The binder covered a surface of the bacterial ribonuclease P protein component made up of two short stretches of strand, neighbouring parts of helices and several loops. It was an antibody Fv with a heavy and a light variable domain.

Target sequence: MKFETLKRKSDFSRVIKEGSCKRDKYLTLYIFKKAETFGLVRIGLGVSKKIGGAVLRNRIKRVLREALRKVEIKSYNNLDILILVKLDIVTASFLEIKNKLEYSLNSFLTGQL

Starting design: VH: EVQLQQSGPVLVKPGASVKISCKASGYTFTIEYTHWVRQSNGKSLEWIGRIYPKTGKTSYKHNFKDKASLTVDKSSSTAYMELHSLTSEDSAVYYCARDNLDYWGQGTTLTVSS VL: QAVVTQESALTTSPGETVTLTCRSSTGAITERRPANWVQEKPDHLFTGLIAGTKHRVPGVPARFSGSLIGDKAALTITGAQTEDEAIYFCALYHKDQYVFGGGTKLTVL

A model of the two together, with the target as the first chain:
């Protein structure tokens, strides 16, 4: 999917406070659907220094961005998404990350479970 | 499938209040905005306001800010609009709609008659 | 204070292509200031057709498409059918609220 970077501190704060949160082995995911009619996805990535050095953190961010580009969303939604990485991410394959992100996002959009 | 089921028609006298319900199914109610719209005489549509069910945060068109009160019951996936101090000018069909106006309720006819 | 302007009525025939337009008084309709299209059929049946100017709502027939033409939003029905006889509203999302046009009555003869 196409997306831009979530940059403003107030937007991060809104996503955490007003969005829905899902947690799994690899990620904490915050999702906030904006009321705007323009189908723009903005994504923030958080990779703690506790996971490792700058080279590893940047590699993890690159893998997440590549996985997100291959995700297909069933909706035209305006989403602000914050993805916080857990240590166990280093054990996940690219396909595992991509499939988990796709499932989680589409579960939010279709609403049933 | 997405459905929005509204409460039935209402006949009231001027000065009364009324509460219209909108029960949602087939989607995650808490993370989707619910909008309220009315259709008065003729074919004009007027946006009233919206609510974000997870937080209850609302936004209203200026002229409805003292007329309408939007609430939700998250456990029943139901949105409510209360209309206050009704006059004959408030006689209309009232709709709830999901965000992006993609799915609409069937409408609730409100008649304010002396 | 925004005014959304649409044709009041259009007539077409089955199989023809018809285009409805939507213009804002407060500036051009753009990717960042999009339009939505909603259909009203008899008995107050409202259905969303197009969101975000060009995105067809799931389940809407492929003959409906949305686009920009200059500074206007457009709804095109390619191969109109008799069941497409309806009123079509344009809605703009601007500063946290929707503003509706007056609607276009489409007659299919």
């Amino acid at each position: 999917m196409k997306f831009e970077t979530l940059k403003r501190k107030s937007d991060f704060s809104r996503v955490i406070k007003e969005g829905s949160c899902k947690r799994d082995k690899y990620l904490t995911l915050y999702i906030f659907k904006k009321a705007e009619t323009f189908g723009l996805v903005r994504i923030g990535l958080g990779v703690s220094k506790k996971i490792g050095g700058a080279v590893l953190r940047n590699r993890i961010k690159r893998v997440l961005r590549e996985a997100l580009r291959k995700v297909e969303i069933k909706s035209y939604n305006n989403l602000d998404i914050l993805i916080l990485v857990k240590l166990d991410i280093v054990t996940a394959s690219f396909l595992e990350i991509k499939n988990k992100l796709e499932y989680s996002l589409n579960s939010f959009l279709t609403g049933q479970l | 499938e997405v459905q929005l089921q509204q409460s039935g028609p209402v006949l009231v006298k001027p000065g009364a209040s009324v509460k219209i319900s909108c029960k949602a199914s087939g989607y995650t109610f808490t993370i989707e905005y619910t909008h309220w719209v009315r259709q008065s005489n003729g074919k004009s549509l007027e946006w009233i306001g919206r609510i974000y069910p997870k937080t209850g945060k609302t936004s209203y068109k200026h002229n409805f800010k003292d007329k309408a009160s939007l609430t939700v019951d998250k456990s029943s996936s139901t949105a409510y609009m209360e209309l206050h101090s009704l006059t004959s000018e408030d006689s209309a069909v009232y709709y709830c709609a999901r965000d992006n106006l993609d799915y609409w309720g069937q409408g609730t006819t409100l008649t304010v008659s002396s | 204070q925004a005014v959304v302007t649409q044709e009041s009525a259009l007539t077409t025939s089955p199989g023809e292509t018809v285009t409805l337009t939507c213009r804002s008084s407060t500036g051009a309709i753009t990717e960042r200031r999009p339009a939505n299209w909603v259909q009203e059929k008899p008995d107050h049946l409202f259905t969303g057709l197009i969101a975000g100017t060009k995105h067809r709502v799931p389940g809407v027939p492929a003959r409906f498409s949305g686009s920009l033409i200059g500074d206007k939003a457009a709804l095109t029905i390619t191969g109109a059918q008799t069941e497409d006889e309806a009123i079509y509203f344009c809605a703009l999302y601007h500063k946290d609220q929707y503003v509706f046009g007056g609607g276009t009555k489409l007659t299919v003869l």

All structures and binding outcomes here were predicted by a model, and none was measured experimentally. Heavy- and light-chain residues carry the prefixes H: and L:, target residues carry none, and numbering is sequential along each chain. Each mutant was compared with the parent, the best design up to that point.

## Mutant 1

H:Y52W with H:N100F lowered predicted affinity. In the parent, H:Y52 in CDR-H2 hydrogen-bonded to the E18 backbone and lay against E18 and F32, while H:N100 in CDR-H3 rested on Y76. The mutant could not be placed reliably, but either larger side chain may have fitted poorly.

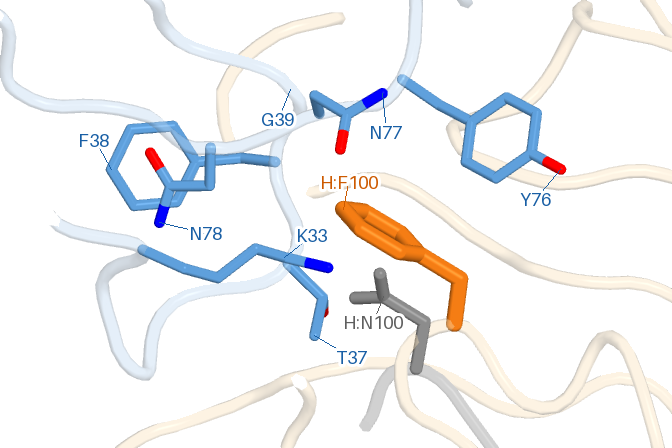
H:N100F near K33, Y76 and N77, with the old side chain gray, the new one orange and target residues blue. Throughout, dashed lines are the polar contacts of just the one model drawn; a bond that most other predictions lack is treated as absent in the text.

## Mutant 2

The combination of H:Y33K, H:K57R and H:N100L was expected to be a weaker binder. H:Y33 in CDR-H1 had packed against K34 and A35, H:K57 had grazed E18, and H:N100 had met Y76. No dependable pose emerged. Replacing a ring with a positive charge beside K34 was one plausible cost.

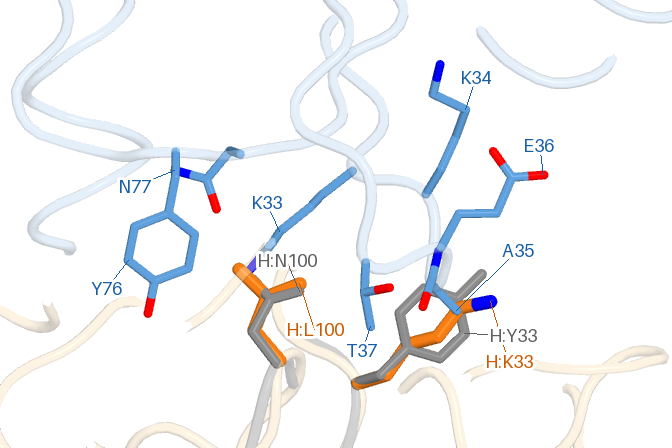
H:N100L and H:Y33K overlaid on the parent's pose, with K34, A35 and Y76.

## Mutant 3

With H:I31F alone, predicted affinity was higher. In CDR-H1, the isoleucine had touched S20 and F108, whereas the phenylalanine lay on G19 and S20, perhaps because a flat ring suited the exposed backbone at a glycine. Elsewhere, L:R32 gained a salt bridge to E4 and H:K54 lost contact with G19. This mutant became the parent.

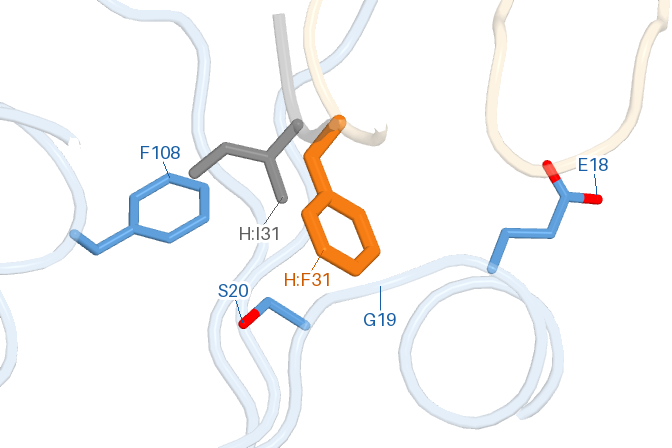
H:I31F beside G19, S20 and F108.

## Mutant 4

H:R98N, L:R32F and L:P34E together gave much lower predicted affinity. H:R98 had only brushed Y76, but in CDR-L1, L:R32 had paired with E4 and L:P34 had sat against T37 and F38. The new contacts were uncertain. Removing two positive charges and adding a negative one may have upset the local electrostatics.

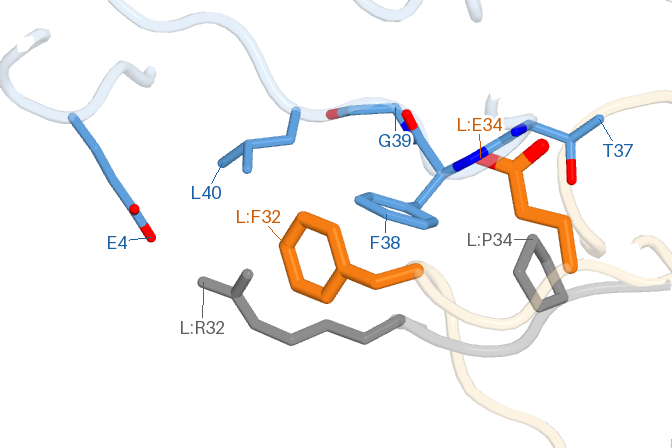
L:R32F and L:P34E overlaid on the parent's pose, with E4, T37 and F38.

## Mutant 5

Combining H:F31Q, H:Y52G and L:P58M was expected to make a far weaker binder. L:P58 had been marginal to Y76, whereas the two heavy-chain rings had covered E18, G19, S20 and F32. Their removal seemed the likelier cause, though the model found no convincing arrangement to show it.

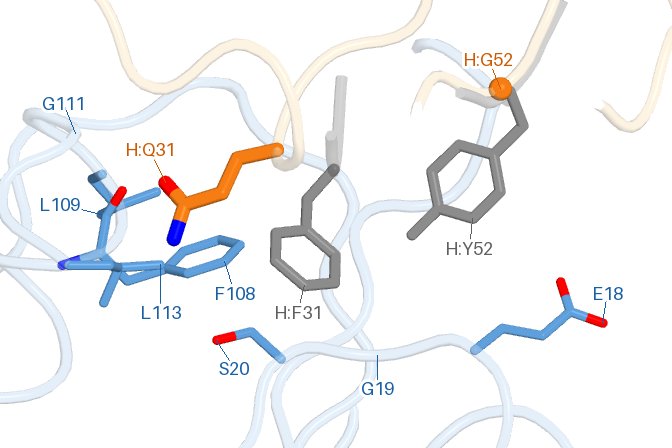
H:F31Q and H:Y52G overlaid on the parent's pose, with E18, G19 and S20.

## Mutant 6

H:Y33W plus L:E31D left predicted affinity essentially unchanged. Tryptophan packed on A35 as tyrosine had, and either light-chain acid only skimmed F38. H:F31 gained contact with F108, possibly offsetting the loss of salt bridges from H:K57 to E18 and from L:R32 to E4. The parent was kept.

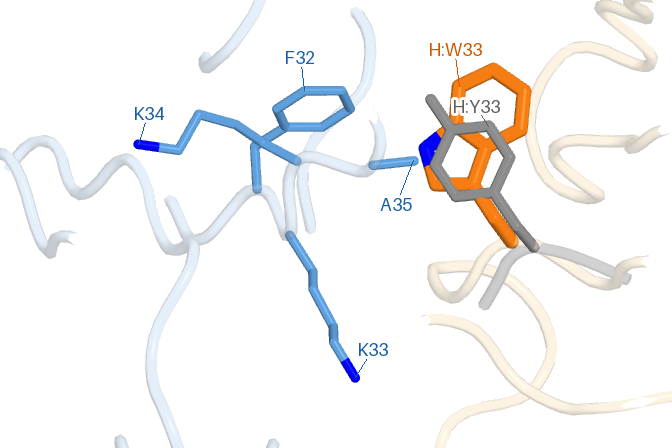
H:Y33W beside K33, K34 and A35.

## Mutant 7

After H:Y52D, L:H55L and L:P58V, predicted affinity was far lower. The substitutions removed the tyrosine that bonded to the E18 backbone and the CDR-L2 histidine that lay on Y76. Aspartate may also have repelled E18, but the mutant's position was unresolved.

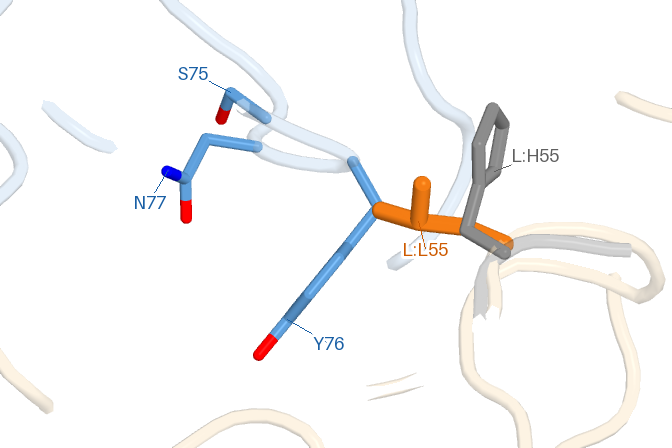
L:H55L overlaid on the parent's pose, with S75, Y76 and N77.

## Mutant 8

H:T28D with H:F31L was expected to bind much more weakly. In CDR-H1, H:T28 had hydrogen-bonded to the G111 backbone and H:F31 had covered G19 and S20. The new geometry was unreliable, but aspartate lacks threonine's donor hydroxyl and leucine lacks a flat face, so either could have contributed.

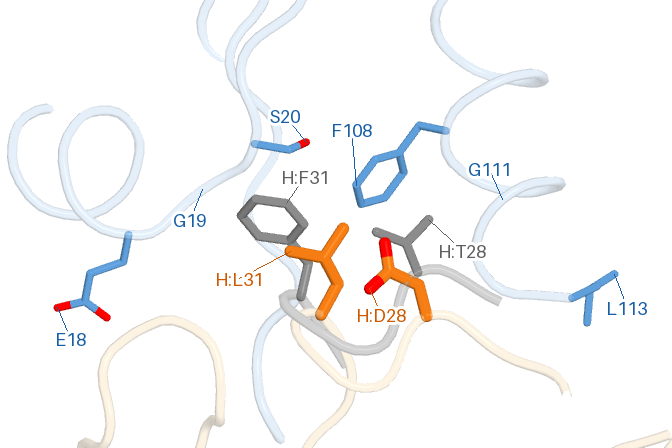
H:F31L and H:T28D near G19, S20 and G111.

## Mutant 9

L:P34G made no appreciable difference to predicted affinity. Proline had packed against T37 and F38, while glycine scarcely reached F38, and H:D102 lost its hydrogen bond to Y76. These contacts apparently mattered little in this parent, which was retained.

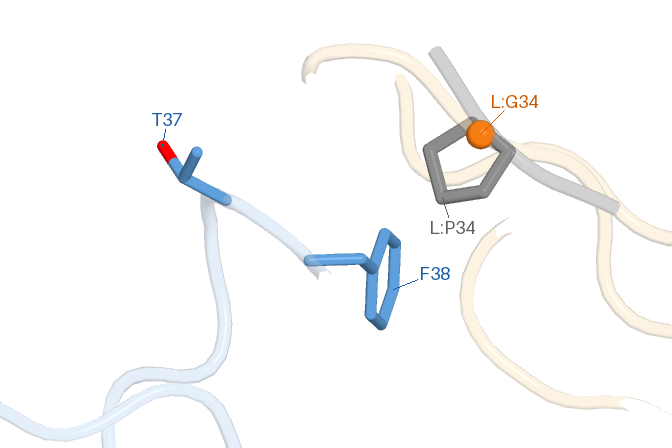
L:P34G beside T37 and F38.

## Mutant 10

L:R32H lowered predicted affinity. The salt bridge to E4 gave way to a glancing contact with F38, and H:K57 lost its bridge to E18, although L:Y93 gained a hydrogen bond to the A35 backbone. Mutant 6 had lost both bridges without penalty, so they did not fully explain the result.

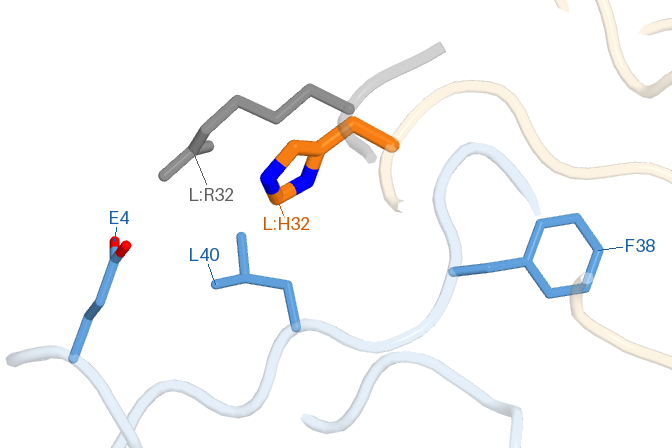
L:R32H near E4, F38 and L40.

## Mutant 11

Pairing H:F31H with L:R32L gave what was expected to be a weaker binder. A more polar ring replaced the one on G19 and S20, and leucine could not form a salt bridge with E4. Either might have mattered, and no trustworthy pose was available to distinguish them.

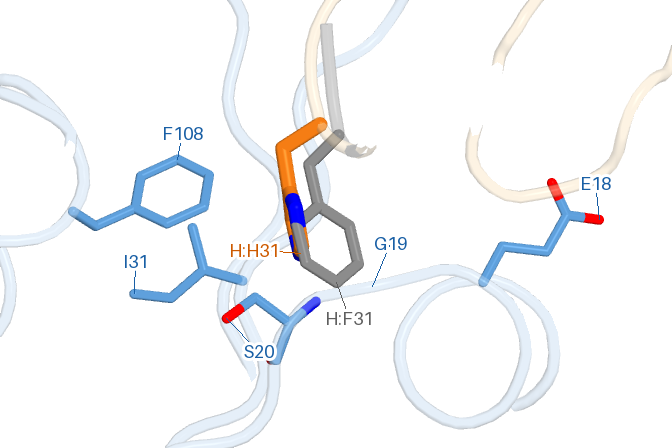
H:F31H overlaid on the parent's pose, with G19, S20 and F108.

## Mutant 12

With H:F31I, H:P53N and H:K54N, predicted affinity was much higher. Where H:K54 had leaned on E18, H:N54 hydrogen-bonded to the backbone of E18 and G19 and packed against S20. Neither H:P53 nor H:N53 made steady target contact. The binder shifted, and the restored H:I31 sat among the target's hydrophobic I31, F108 and L109 instead of on G19 and S20.

H:T28 gained packing and a backbone hydrogen bond at F108, and H:T30 bonded to S20. H:N100 and H:D102 let go of Y76, and L:R32 of E4. Since H:I31 was the starting residue, the gain pointed to one or both asparagines, perhaps because a short amide could draw CDR-H2 close to the target backbone. All three substitutions were carried forward.

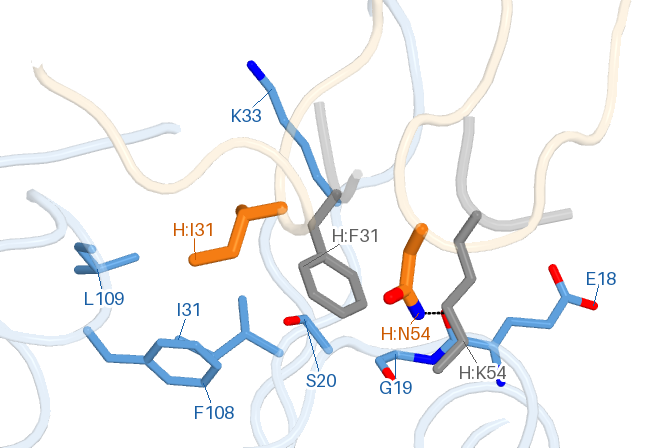
H:F31I and H:K54N with target residues E18, G19, S20, I31, F108 and L109.

## Mutant 13

L:N36R with L:Y93R left predicted affinity about level. L:R36 brushed F38 instead of E36, and L:R93 in CDR-L3 traded packing on E36 for a hydrogen bond to the A35 backbone. H:H35 lost its hold on E36 and H:E32 its packing on K33, so gains and losses may have cancelled. Neither substitution was kept.

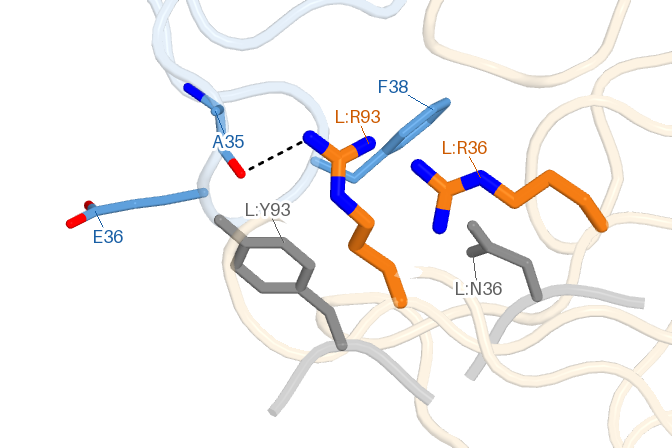
L:Y93R and L:N36R near A35, E36 and F38.

## Mutant 14

The mutant carrying H:Y33R and H:R98K was expected to be a much weaker binder. H:Y33 had packed against K33 and A35 and bonded to the K33 backbone, while H:R98 had hardly reached Y76. The complex could not be modelled with confidence. As in mutant 2, a positive charge near the target's lysines was a suspect, though never tested alone.

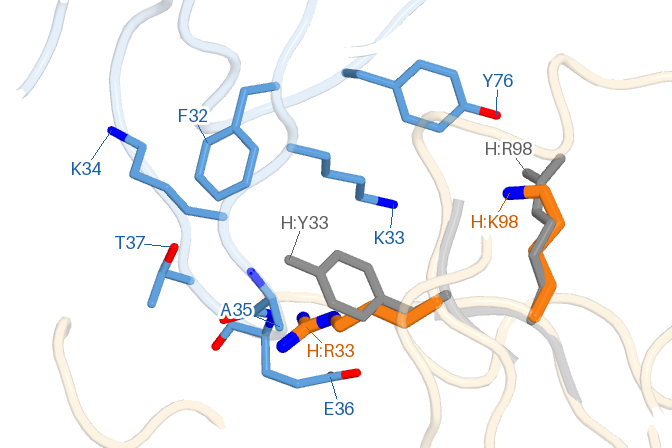
H:Y33R and H:R98K overlaid on the parent's pose, with K33, A35 and Y76.

## Mutant 15

H:D99Y with L:Y98K was expected to be a stronger binder. In CDR-H3, H:D99 had formed a salt bridge with K33 and bonded to the E36 backbone, but sat close to that glutamate's negative charge. H:Y99 instead packed against K33, A35 and N77 and bonded to the K34 backbone. L:Y98 had packed on and hydrogen-bonded to E36, whereas L:K98 made no lasting contact.

H:H35 and H:N100 also released E36, while H:N100 bonded to N77, L:P34 met F38 and L:Y93 met A35. Relief of repulsion and new aromatic packing may have outweighed the losses, although neither substitution was isolated. Both passed into the parent.

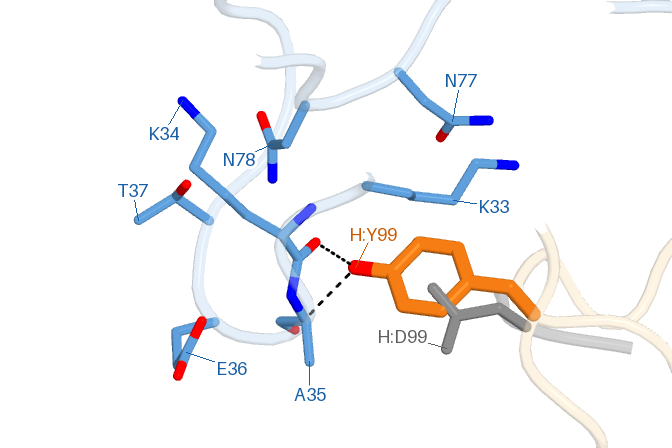
H:D99Y among K33, K34, A35, E36 and N77.

## Mutant 16

H:T30L, H:N100T and L:Y93H resulted in lower predicted affinity. Each removed a hydrogen bond, to S20, N77 and the A35 backbone respectively. H:L30 and H:T100 only grazed their former partners, and L:H93 kept packing on E36 but not A35. The lost bonds probably contributed, in unknown shares.

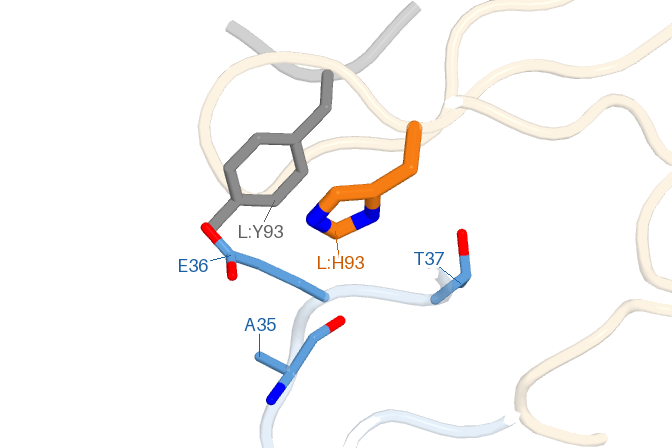
L:Y93H beside A35, E36 and T37.

## The final design and its interface

The best design was mutant 15, which differed from the start by H:P53N, H:K54N, H:D99Y and L:Y98K. Its predicted affinity was far higher than the starting design's, and its interface was confidently modelled.

Final design: VH: EVQLQQSGPVLVKPGASVKISCKASGYTFTIEYTHWVRQSNGKSLEWIGRIYNNTGKTSYKHNFKDKASLTVDKSSSTAYMELHSLTSEDSAVYYCARYNLDYWGQGTTLTVSS VL: QAVVTQESALTTSPGETVTLTCRSSTGAITERRPANWVQEKPDHLFTGLIAGTKHRVPGVPARFSGSLIGDKAALTITGAQTEDEAIYFCALYHKDQKVFGGGTKLTVL

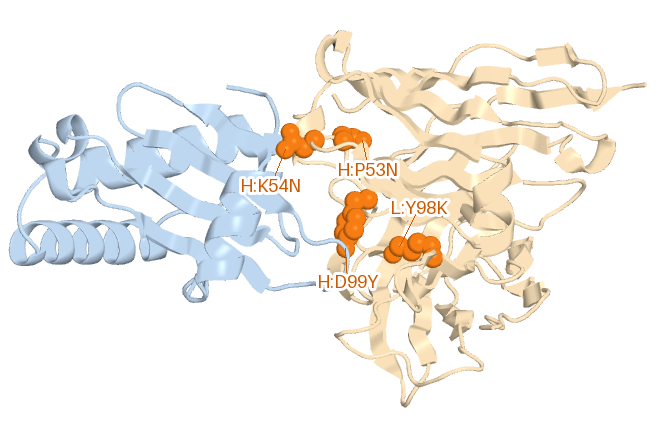
The whole final complex, with the target pale blue, the binder pale orange and side chains that differ from the start as orange spheres.

The predictions favored a heavy-chain-led interface rich in hydrogen bonds to target backbone. H:Y52 and the short amide of H:N54 held E18 and G19, the hydroxyl-bearing H:T28 reached F108 and G111, and hydrophobic H:I31 fitted against target I31, F108 and L109. Aromatic side chains at H:Y33, H:Y99 and L:Y93 covered K33 to E36, supported by small polar H:T30 at S20 and H:N100 at N77.

The predictions disfavored mutants that put a positive charge at H:33, replaced H:Y52, placed an acid at H:28 or stripped the supporting hydrogen bonds, though all of that evidence came from combined substitutions. Salt bridges were more negotiable: those from L:R32 to E4 and from H:D99 to K33 were both given up in mutants with higher predicted affinity.